# Editing a nanobody against a Chloracidobacterium ubiquitin-like domain

An alanine, with only a methyl group for a side chain, marks the end of a helix in this binding site on a ubiquitin-like domain-containing protein from Chloracidobacterium. The binder is a 124-residue nanobody, numbered sequentially rather than by an antibody scheme. All structures and binding effects described here are computed predictions, not laboratory measurements.

Target sequence: MSDVDITFRNENNGKEVEVTVSDDMTADAILRNLVEAGVIPNIPGATLVFRNMQLRPNQTLAQAGIVSGDTIGIFLNTRGGSAERRGQPAMGCPPRPLGA

Starting design: QVQLQESGGGLVQAGGSLKLSCTASGLTSGIYALGWFRQIARKKREFVASIDLRDGSTNYLDSVKGRFIISRDDAKNTLYLQMNSLKPEDTAVYYCAAGTNSDLPSSSGRIIYWGQGTQVTVSS

Predicted complex (target, then binder):
């Protein structure tokens, strides 16, 4: 395992934070740590996105091919489904907006 | 949102002193330690000092023990690094760090959050 220097970008507000994290951490462990640190609110269904692909909860940064210098998007699922999600074409990002 | 903002860096002569500050806003109870790391170009960040937010215990890089003092103003959520007897090898960009593990030198299974850094230059 190796430490990687990455940037998380909260897609709801565009804010970024630089972190060092072991590349053997899974997406769900990372999300829990981001909640505990106050980077994101504790909202169920939050996801990490890299290169237009949502990381699986048990997928590690290493398995996703993430290296130092990469930026990882955080998408927060709003309460209930949003109409903005339906019919979204391939735009390079998940179709739903983050946050409220 | 979490924010770490360093200040207090600058140019100082060898043997001199400098005090760094870091304001830590937006942090929640999931942060167990604050600390300082430093970085020389093209090298990994090196641990300098940490303070456990729960019990106040401190830890130091051996080469700075006795010269650097980490401290904290709980009311202001501000972390300080008093650097005394500075040497040219202390020249680096100093980063404020916040960790979800109280043992900041160990990052296994945990995350370290970084500020933007402040340059300290020690001239001989």
């Amino acid at each position: 395992m190796s430490d990687v220097d990455i940037t998380f970008r909260n897609e709801n507000n565009g804010k970024e934070v630089e972190v060092t994290v072991s590349d053997d951490m899974t997406a769900d462990a990372i999300l829990r740590n981001l909640v505990e640190a106050g980077v994101i609110p504790n909202i169920p269904g939050a996801t990490l996105v890299f290169r237009n692909m949502q990381l699986r909860p048990n997928q590690t940064l290493a398995q996703a091919g993430i290296v130092s210098g990469d930026t990882i998007g955080i998408f927060l699922n709003t309460r209930g489904g949003s109409a903005e999600r339906r019919g979204q074409p391939a735009m390079g990002c998940p179709p739903r907006p983050l946050g409220a | 949102q979490v924010q770490l903002q360093e200040s207090g860096g600058g140019l100082v002569q060898a043997g001199g002193s400098l005090k760094l500050s870091c304001t830590a806003s937006g942090l929640t109870s999931g942060i167990y330690a604050l600390g300082w790391f430093r970085q020389i170009a093209r090298k990994k960040r090196e641990f300098v000092a940490s303070i456990d937010l729960r019990d106040g215990s401190t830890n130091y890089l051996d080469s700075v023990k006795g010269r650097f003092i980490i401290s904290r103003d709980d009311a202001k959520n501000t972390l300080y690094l008093q650097m005394n007897s500075l040497k040219p090898e202390d020249t680096a960009v100093y980063y404020c760090a916040a960790g979800t593990n109280s043992d900041l030198p160990s990052s296994s299974g945990r995350i370290i959050y970084w500020g933007q850094g402040t340059q300290v230059t020690v001239s001989s």

Initially, the binder's CDR1 loop meets target E36 and that alanine, A37. CDR3 lies between the helix and the strand carrying target V19 and T20. Each step modifies the working design, the best so far.

## I to Y at position 112

This CDR3 edit comes out behind in the prediction. Binder I112 makes a backbone-to-backbone hydrogen bond with target T20, whereas the tyrosine variant has no reliable placement. Tyrosine offers the same backbone groups, so its ring may be the difficulty.

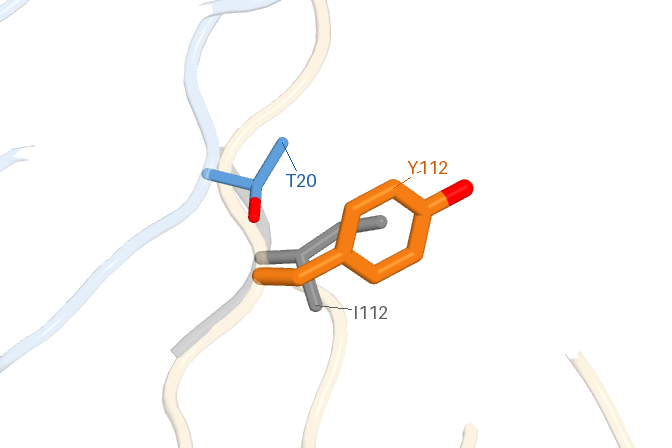
I to Y at position 112 beside target T20, with the old side chain gray, the new one orange and target residues blue. Dashes in these pictures mark polar contacts in a single prediction; the text goes by what most predictions agree on, which may be fewer bonds.

## T to G at position 28

The predicted effect of this CDR1 edit is strongly positive, and it enters the working design. Threonine rests on target A37 and hydrogen-bonds to the E36 backbone; glycine instead bonds backbone to backbone with A37. Binder V2 gains a backbone bond with target G38, and binder T100 and Y113 add contacts with target N33. Removing the side chain probably lets the loop settle closer.

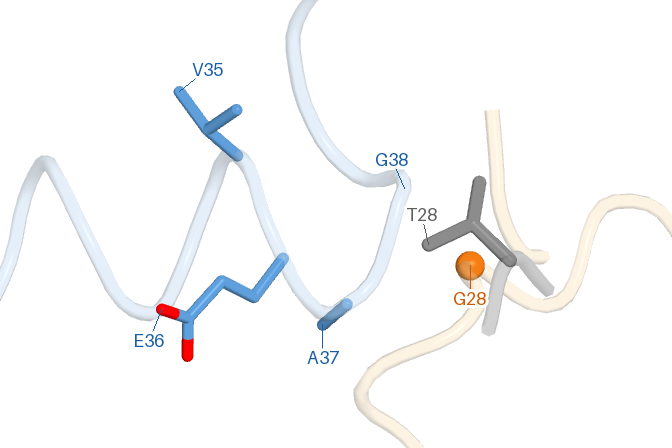
T to G at position 28, with target V35, E36, A37 and G38.

## Y to K at position 32, T to L at position 100

The pair comes out ahead in the prediction and is kept. Position 32 in CDR1 makes no lasting contact either way. In CDR3, L100 gives up threonine's hydrogen bond to target N33 but spreads over N33, E36 and A37. Wider nonpolar coverage of the helix could explain the gain, though neither edit is isolated.

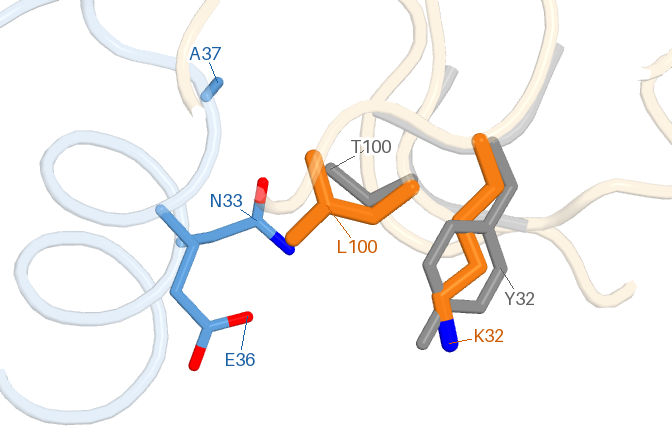
T to L at position 100 and Y to K at position 32, with target N33, E36 and A37.

## L to Y at position 100, I to F at position 111, Y to W at position 113

Together these CDR3 edits come out far behind in the prediction, with no dependable pose. In the working design, I111 sits against target V19, V21, M25, I30 and N33, and Y113 against V17, V19, L34, A37 and V39. Enlarging both along with L100 may overfill this largely hydrophobic surface.

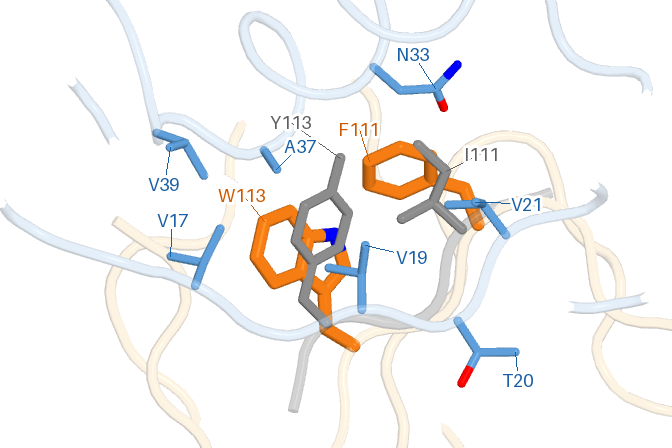
Y to W at position 113 and I to F at position 111, with target residues including V19, V21 and A37.

## G to D at position 28, L to I at position 100, Y to F at position 113

The predicted effect is strongly negative. Binder F113 keeps the hydrophobic contacts but, lacking a hydroxyl, loses the hydrogen bonds to target N33. Binder I100 no longer reaches target E36. Binder D28 trades the backbone bond with target A37 for a bond to G38, and binder G30 loses its bond to E36. Any of these could contribute.

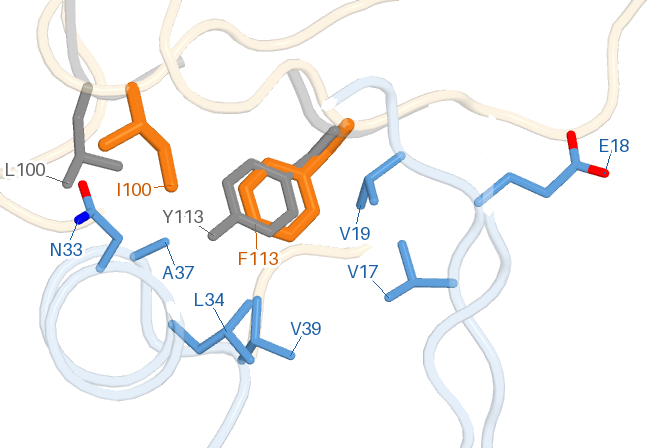
Y to F at position 113 and L to I at position 100, with target residues including N33, L34 and A37.

## G to S at position 28

Serine comes out behind in the prediction. It hydrogen-bonds to the backbone of target E36 and A37, but the backbone-to-backbone bonds of binder positions 28 and 30 disappear. Even a small side chain seems to disturb the loop's fit.

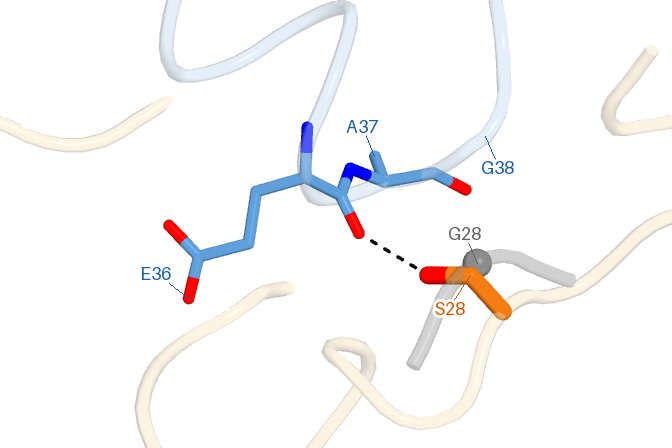
G to S at position 28, with target E36, A37 and G38.

## I to E at position 111

Here the predicted effect is strongly negative, and no trustworthy pose emerges. Isoleucine fills the patch around target V19, V21, M25 and I30, where burying a carboxylate is likely to be costly.

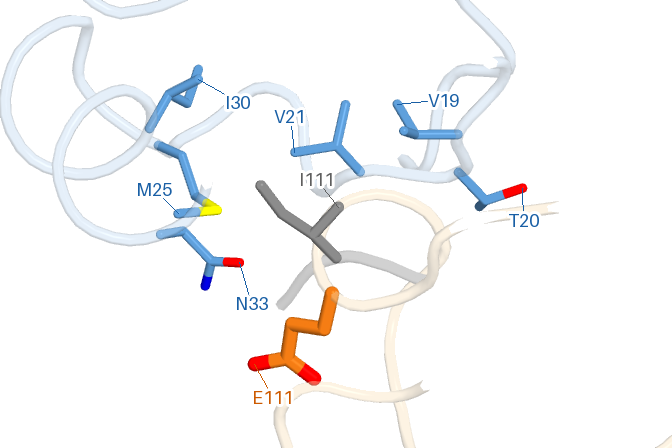
I to E at position 111, laid onto the earlier design's pose, with target residues including V19, V21, M25 and I30.

## G to D at position 28, G to S at position 30, R to K at position 110

This combination comes out far behind in the prediction, without a settled placement. Both CDR1 glycines previously bond to the helix backbone. In CDR3, R110 forms a salt bridge with target D24, leans on M25 and shares a backbone bond with S22. Lysine preserves the charge, but its effect cannot be separated from losing the glycines.

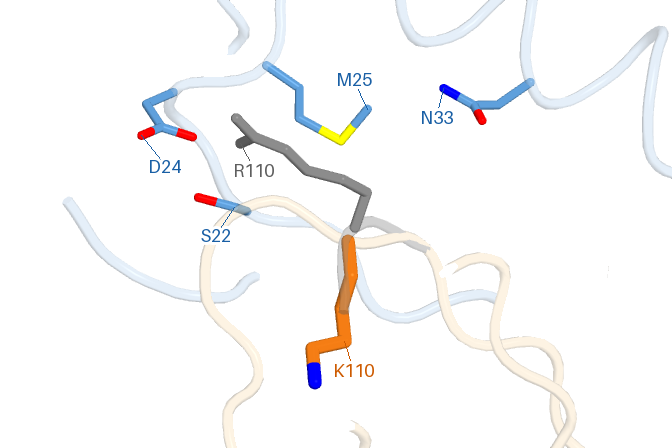
R to K at position 110, with target S22, D24, M25 and N33.

## D to N at position 52, S to P at position 102, G to N at position 109

The predicted effect is positive, and all three edits are carried forward. Neither position 52 in CDR2 nor the two CDR3 positions hold a steady target contact before or after, so contacts do not explain the gain. Proline might stiffen the loop.

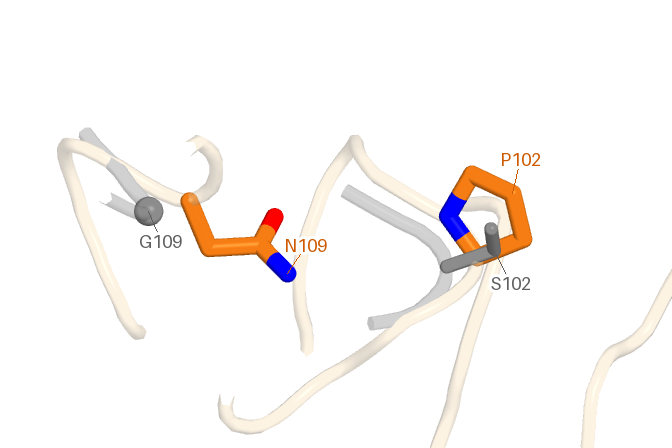
G to N at position 109 and S to P at position 102, with no target residue close enough to draw.

## G to Y at position 26, R to S at position 110

These edits come out behind in the prediction. Position 26 in CDR1 only grazes target A37 and G38 with either residue. Binder S110 loses arginine's hold on target S22, D24 and M25, the likelier cause, and binder Y113 drops a bond to target N33.

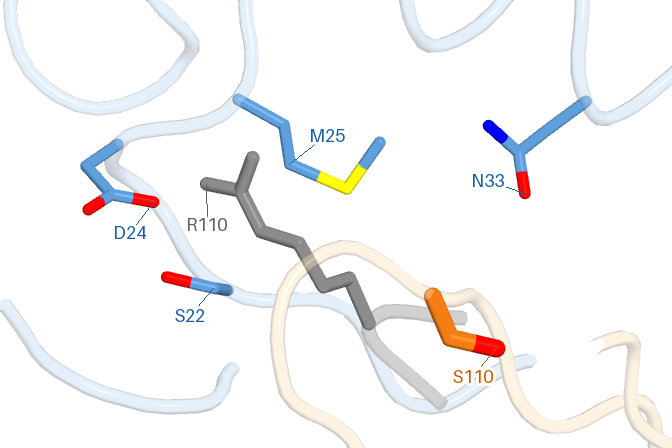
R to S at position 110, with target S22, D24, M25 and N33.

## I to E at position 112

Glutamate has a strongly negative predicted effect. The backbone bond with target T20 survives, but binder R110 loses target D24 and M25, and Y113 loses a bond to target N33. As with tyrosine, replacing isoleucine may unsettle this stretch of CDR3.

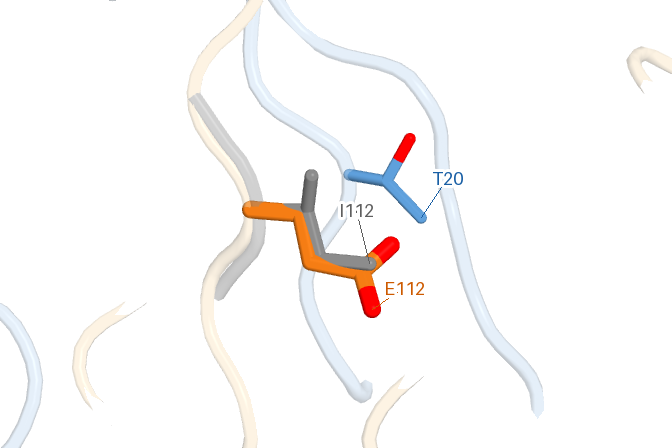
I to E at position 112, with target T20.

## L to M at position 27

Methionine comes out about level in the prediction, and leucine stays. Both flexible, nonpolar residues merely brush target A37, consistent with a peripheral role in CDR1.

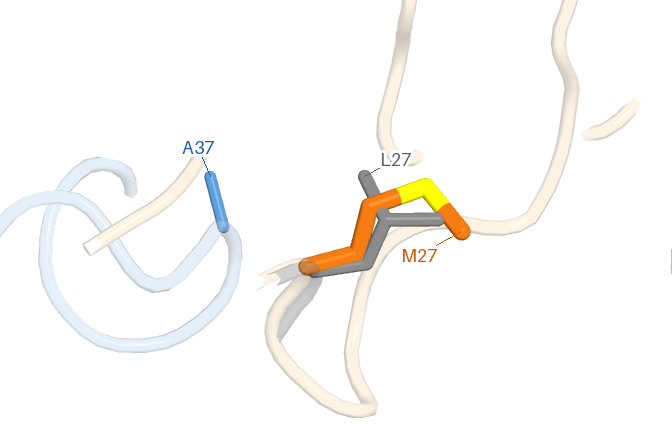
L to M at position 27, with target A37.

## G to D at position 26, Y to D at position 113

The pair comes out far behind in the prediction and cannot be placed reliably. Position 26 has little contact to lose. At 113, aspartate removes the ring covering target V17, V19, L34 and V39 and brings charge to a nonpolar surface, making it the stronger suspect.

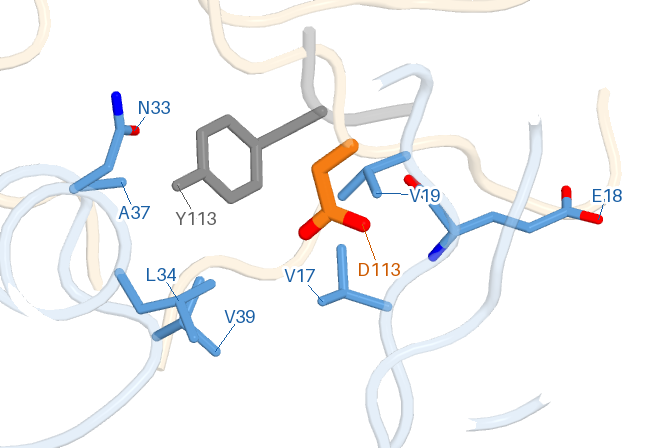
Y to D at position 113, laid onto the earlier design's pose, with target residues including V19, L34 and V39.

## G to S at position 28, R to W at position 110, I to L at position 112

The predicted effect is strongly negative, leaving the pose uncertain. The replaced residues bond to target A37, S22 and T20, respectively. Serine is already unfavorable alone, and tryptophan cannot form the salt bridge with target D24; leucine's share is unknown.

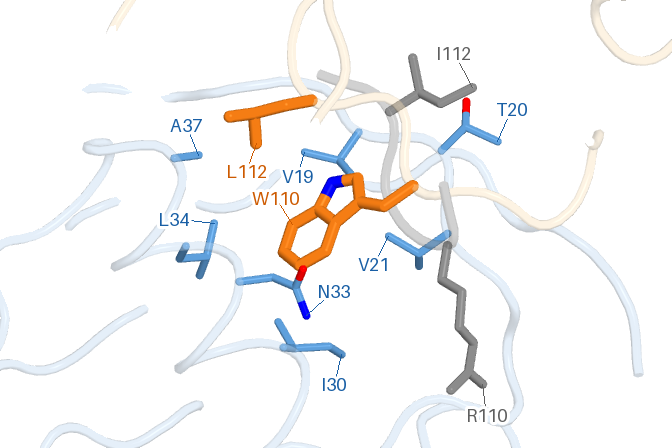
R to W at position 110 and I to L at position 112, with target residues including V19, T20 and N33.

## G to T at position 28, L to T at position 100, N to G at position 109

Restoring these starting residues comes out far behind in the prediction. Binder T28 again rests on target A37 without the backbone bond, T100 contacts only target N33, and G109 skims target S22, D24 and M25. Binder V2 stops packing against target G38 and V39. The result agrees with the earlier gain from glycine at 28.

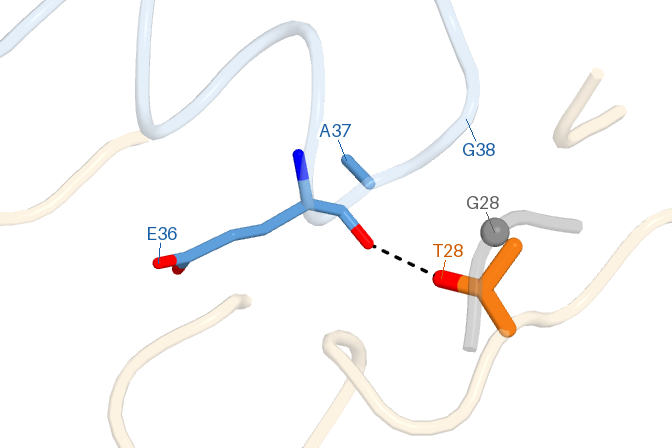
G to T at position 28, with target E36, A37 and G38.

## L to Y at position 100

On its own, tyrosine has a negative predicted effect. It bonds to the backbone of target N33 and still covers N33 and A37, but loses E36, while binder Y113 gives up a bond to N33. Leucine apparently fits the helix better.

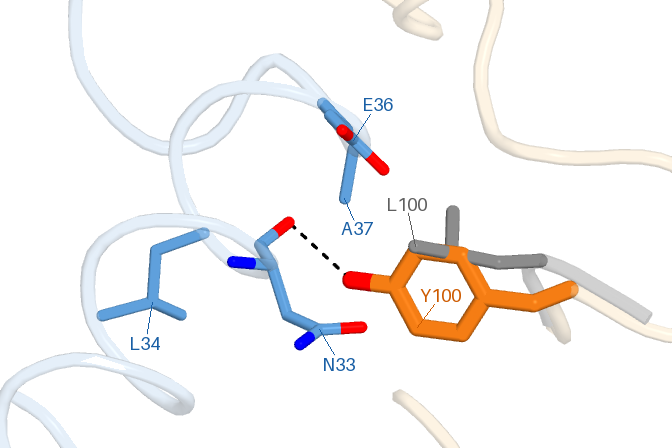
L to Y at position 100, with target N33, L34, E36 and A37.

## G to E at position 28, I to L at position 111

These edits come out far behind in the prediction. Binder E28 holds no steady contact, and L111 exchanges target I30 for L34. Binder G30 loses its bond to target E36, and R110 its bonds to target S22 and D24. Both loops appear disturbed, so leucine cannot be judged alone.

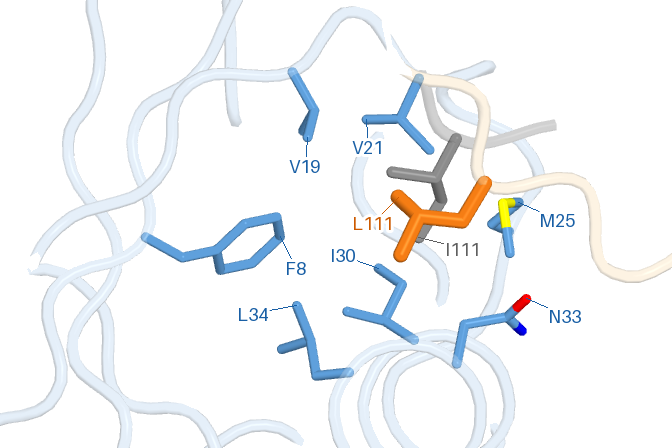
I to L at position 111, with target residues including V21, M25, I30 and L34.

## L to M at position 27, G to H at position 30, I to T at position 112

The combined predicted effect is strongly negative. Binder M27 remains marginal, and T112 keeps the backbone bond with target T20. Binder H30 presses against target E36 but loses glycine's backbone bond. Since methionine is neutral alone, suspicion falls on the other two edits.

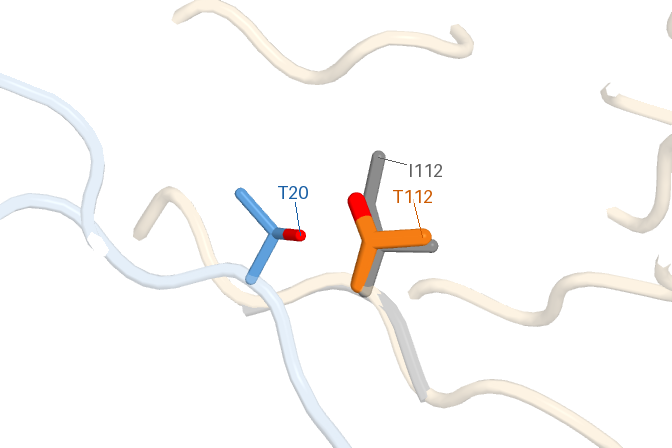
I to T at position 112, with target T20.

## R to V at position 110

Valine comes out far behind in the prediction. Short and uncharged, it only skims target T20 and M25, losing the D24 salt bridge and S22 backbone bond. Arginine's reach and charge probably both matter.

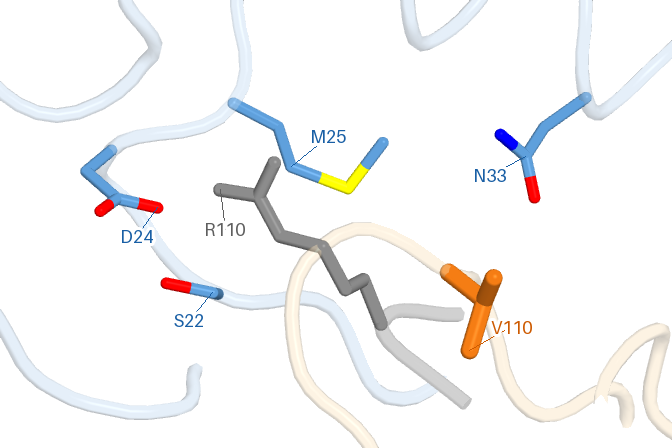
R to V at position 110, with target S22, D24, M25 and N33.

## The final design and what the target favors

The best design carries G28, K32, N52, L100, P102 and N109. It comes out far ahead of the start in the prediction, with a confidently modelled interface.

Final design: QVQLQESGGGLVQAGGSLKLSCTASGLGSGIKALGWFRQIARKKREFVASINLRDGSTNYLDSVKGRFIISRDDAKNTLYLQMNSLKPEDTAVYYCAAGLNPDLPSSSNRIIYWGQGTQVTVSS

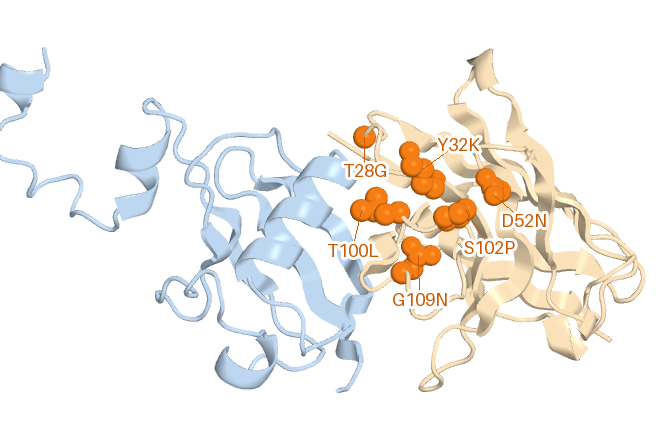
The whole final complex, target pale blue and binder pale orange, with side chains that differ from the start as orange spheres.

At the helix end, the predictions favor glycine at binder position 28 and, less certainly, at 30, bonding to the backbone of target A37 and E36. Leucine at 100 suits the adjoining helix face.

Between helix and strand, they favor hydrophobic I111 and Y113, whose ring covers nonpolar residues while its hydroxyl can bond to target N33. Binder I112 and W114, the latter never edited, pair with the strand at target T20 and E18, and R110 supplies a long, positive side chain for target D24.

The predictions argue against side chains at 28, acidic residues at 111 to 113, tyrosine at 100 or 112, and short, uncharged replacements at 110.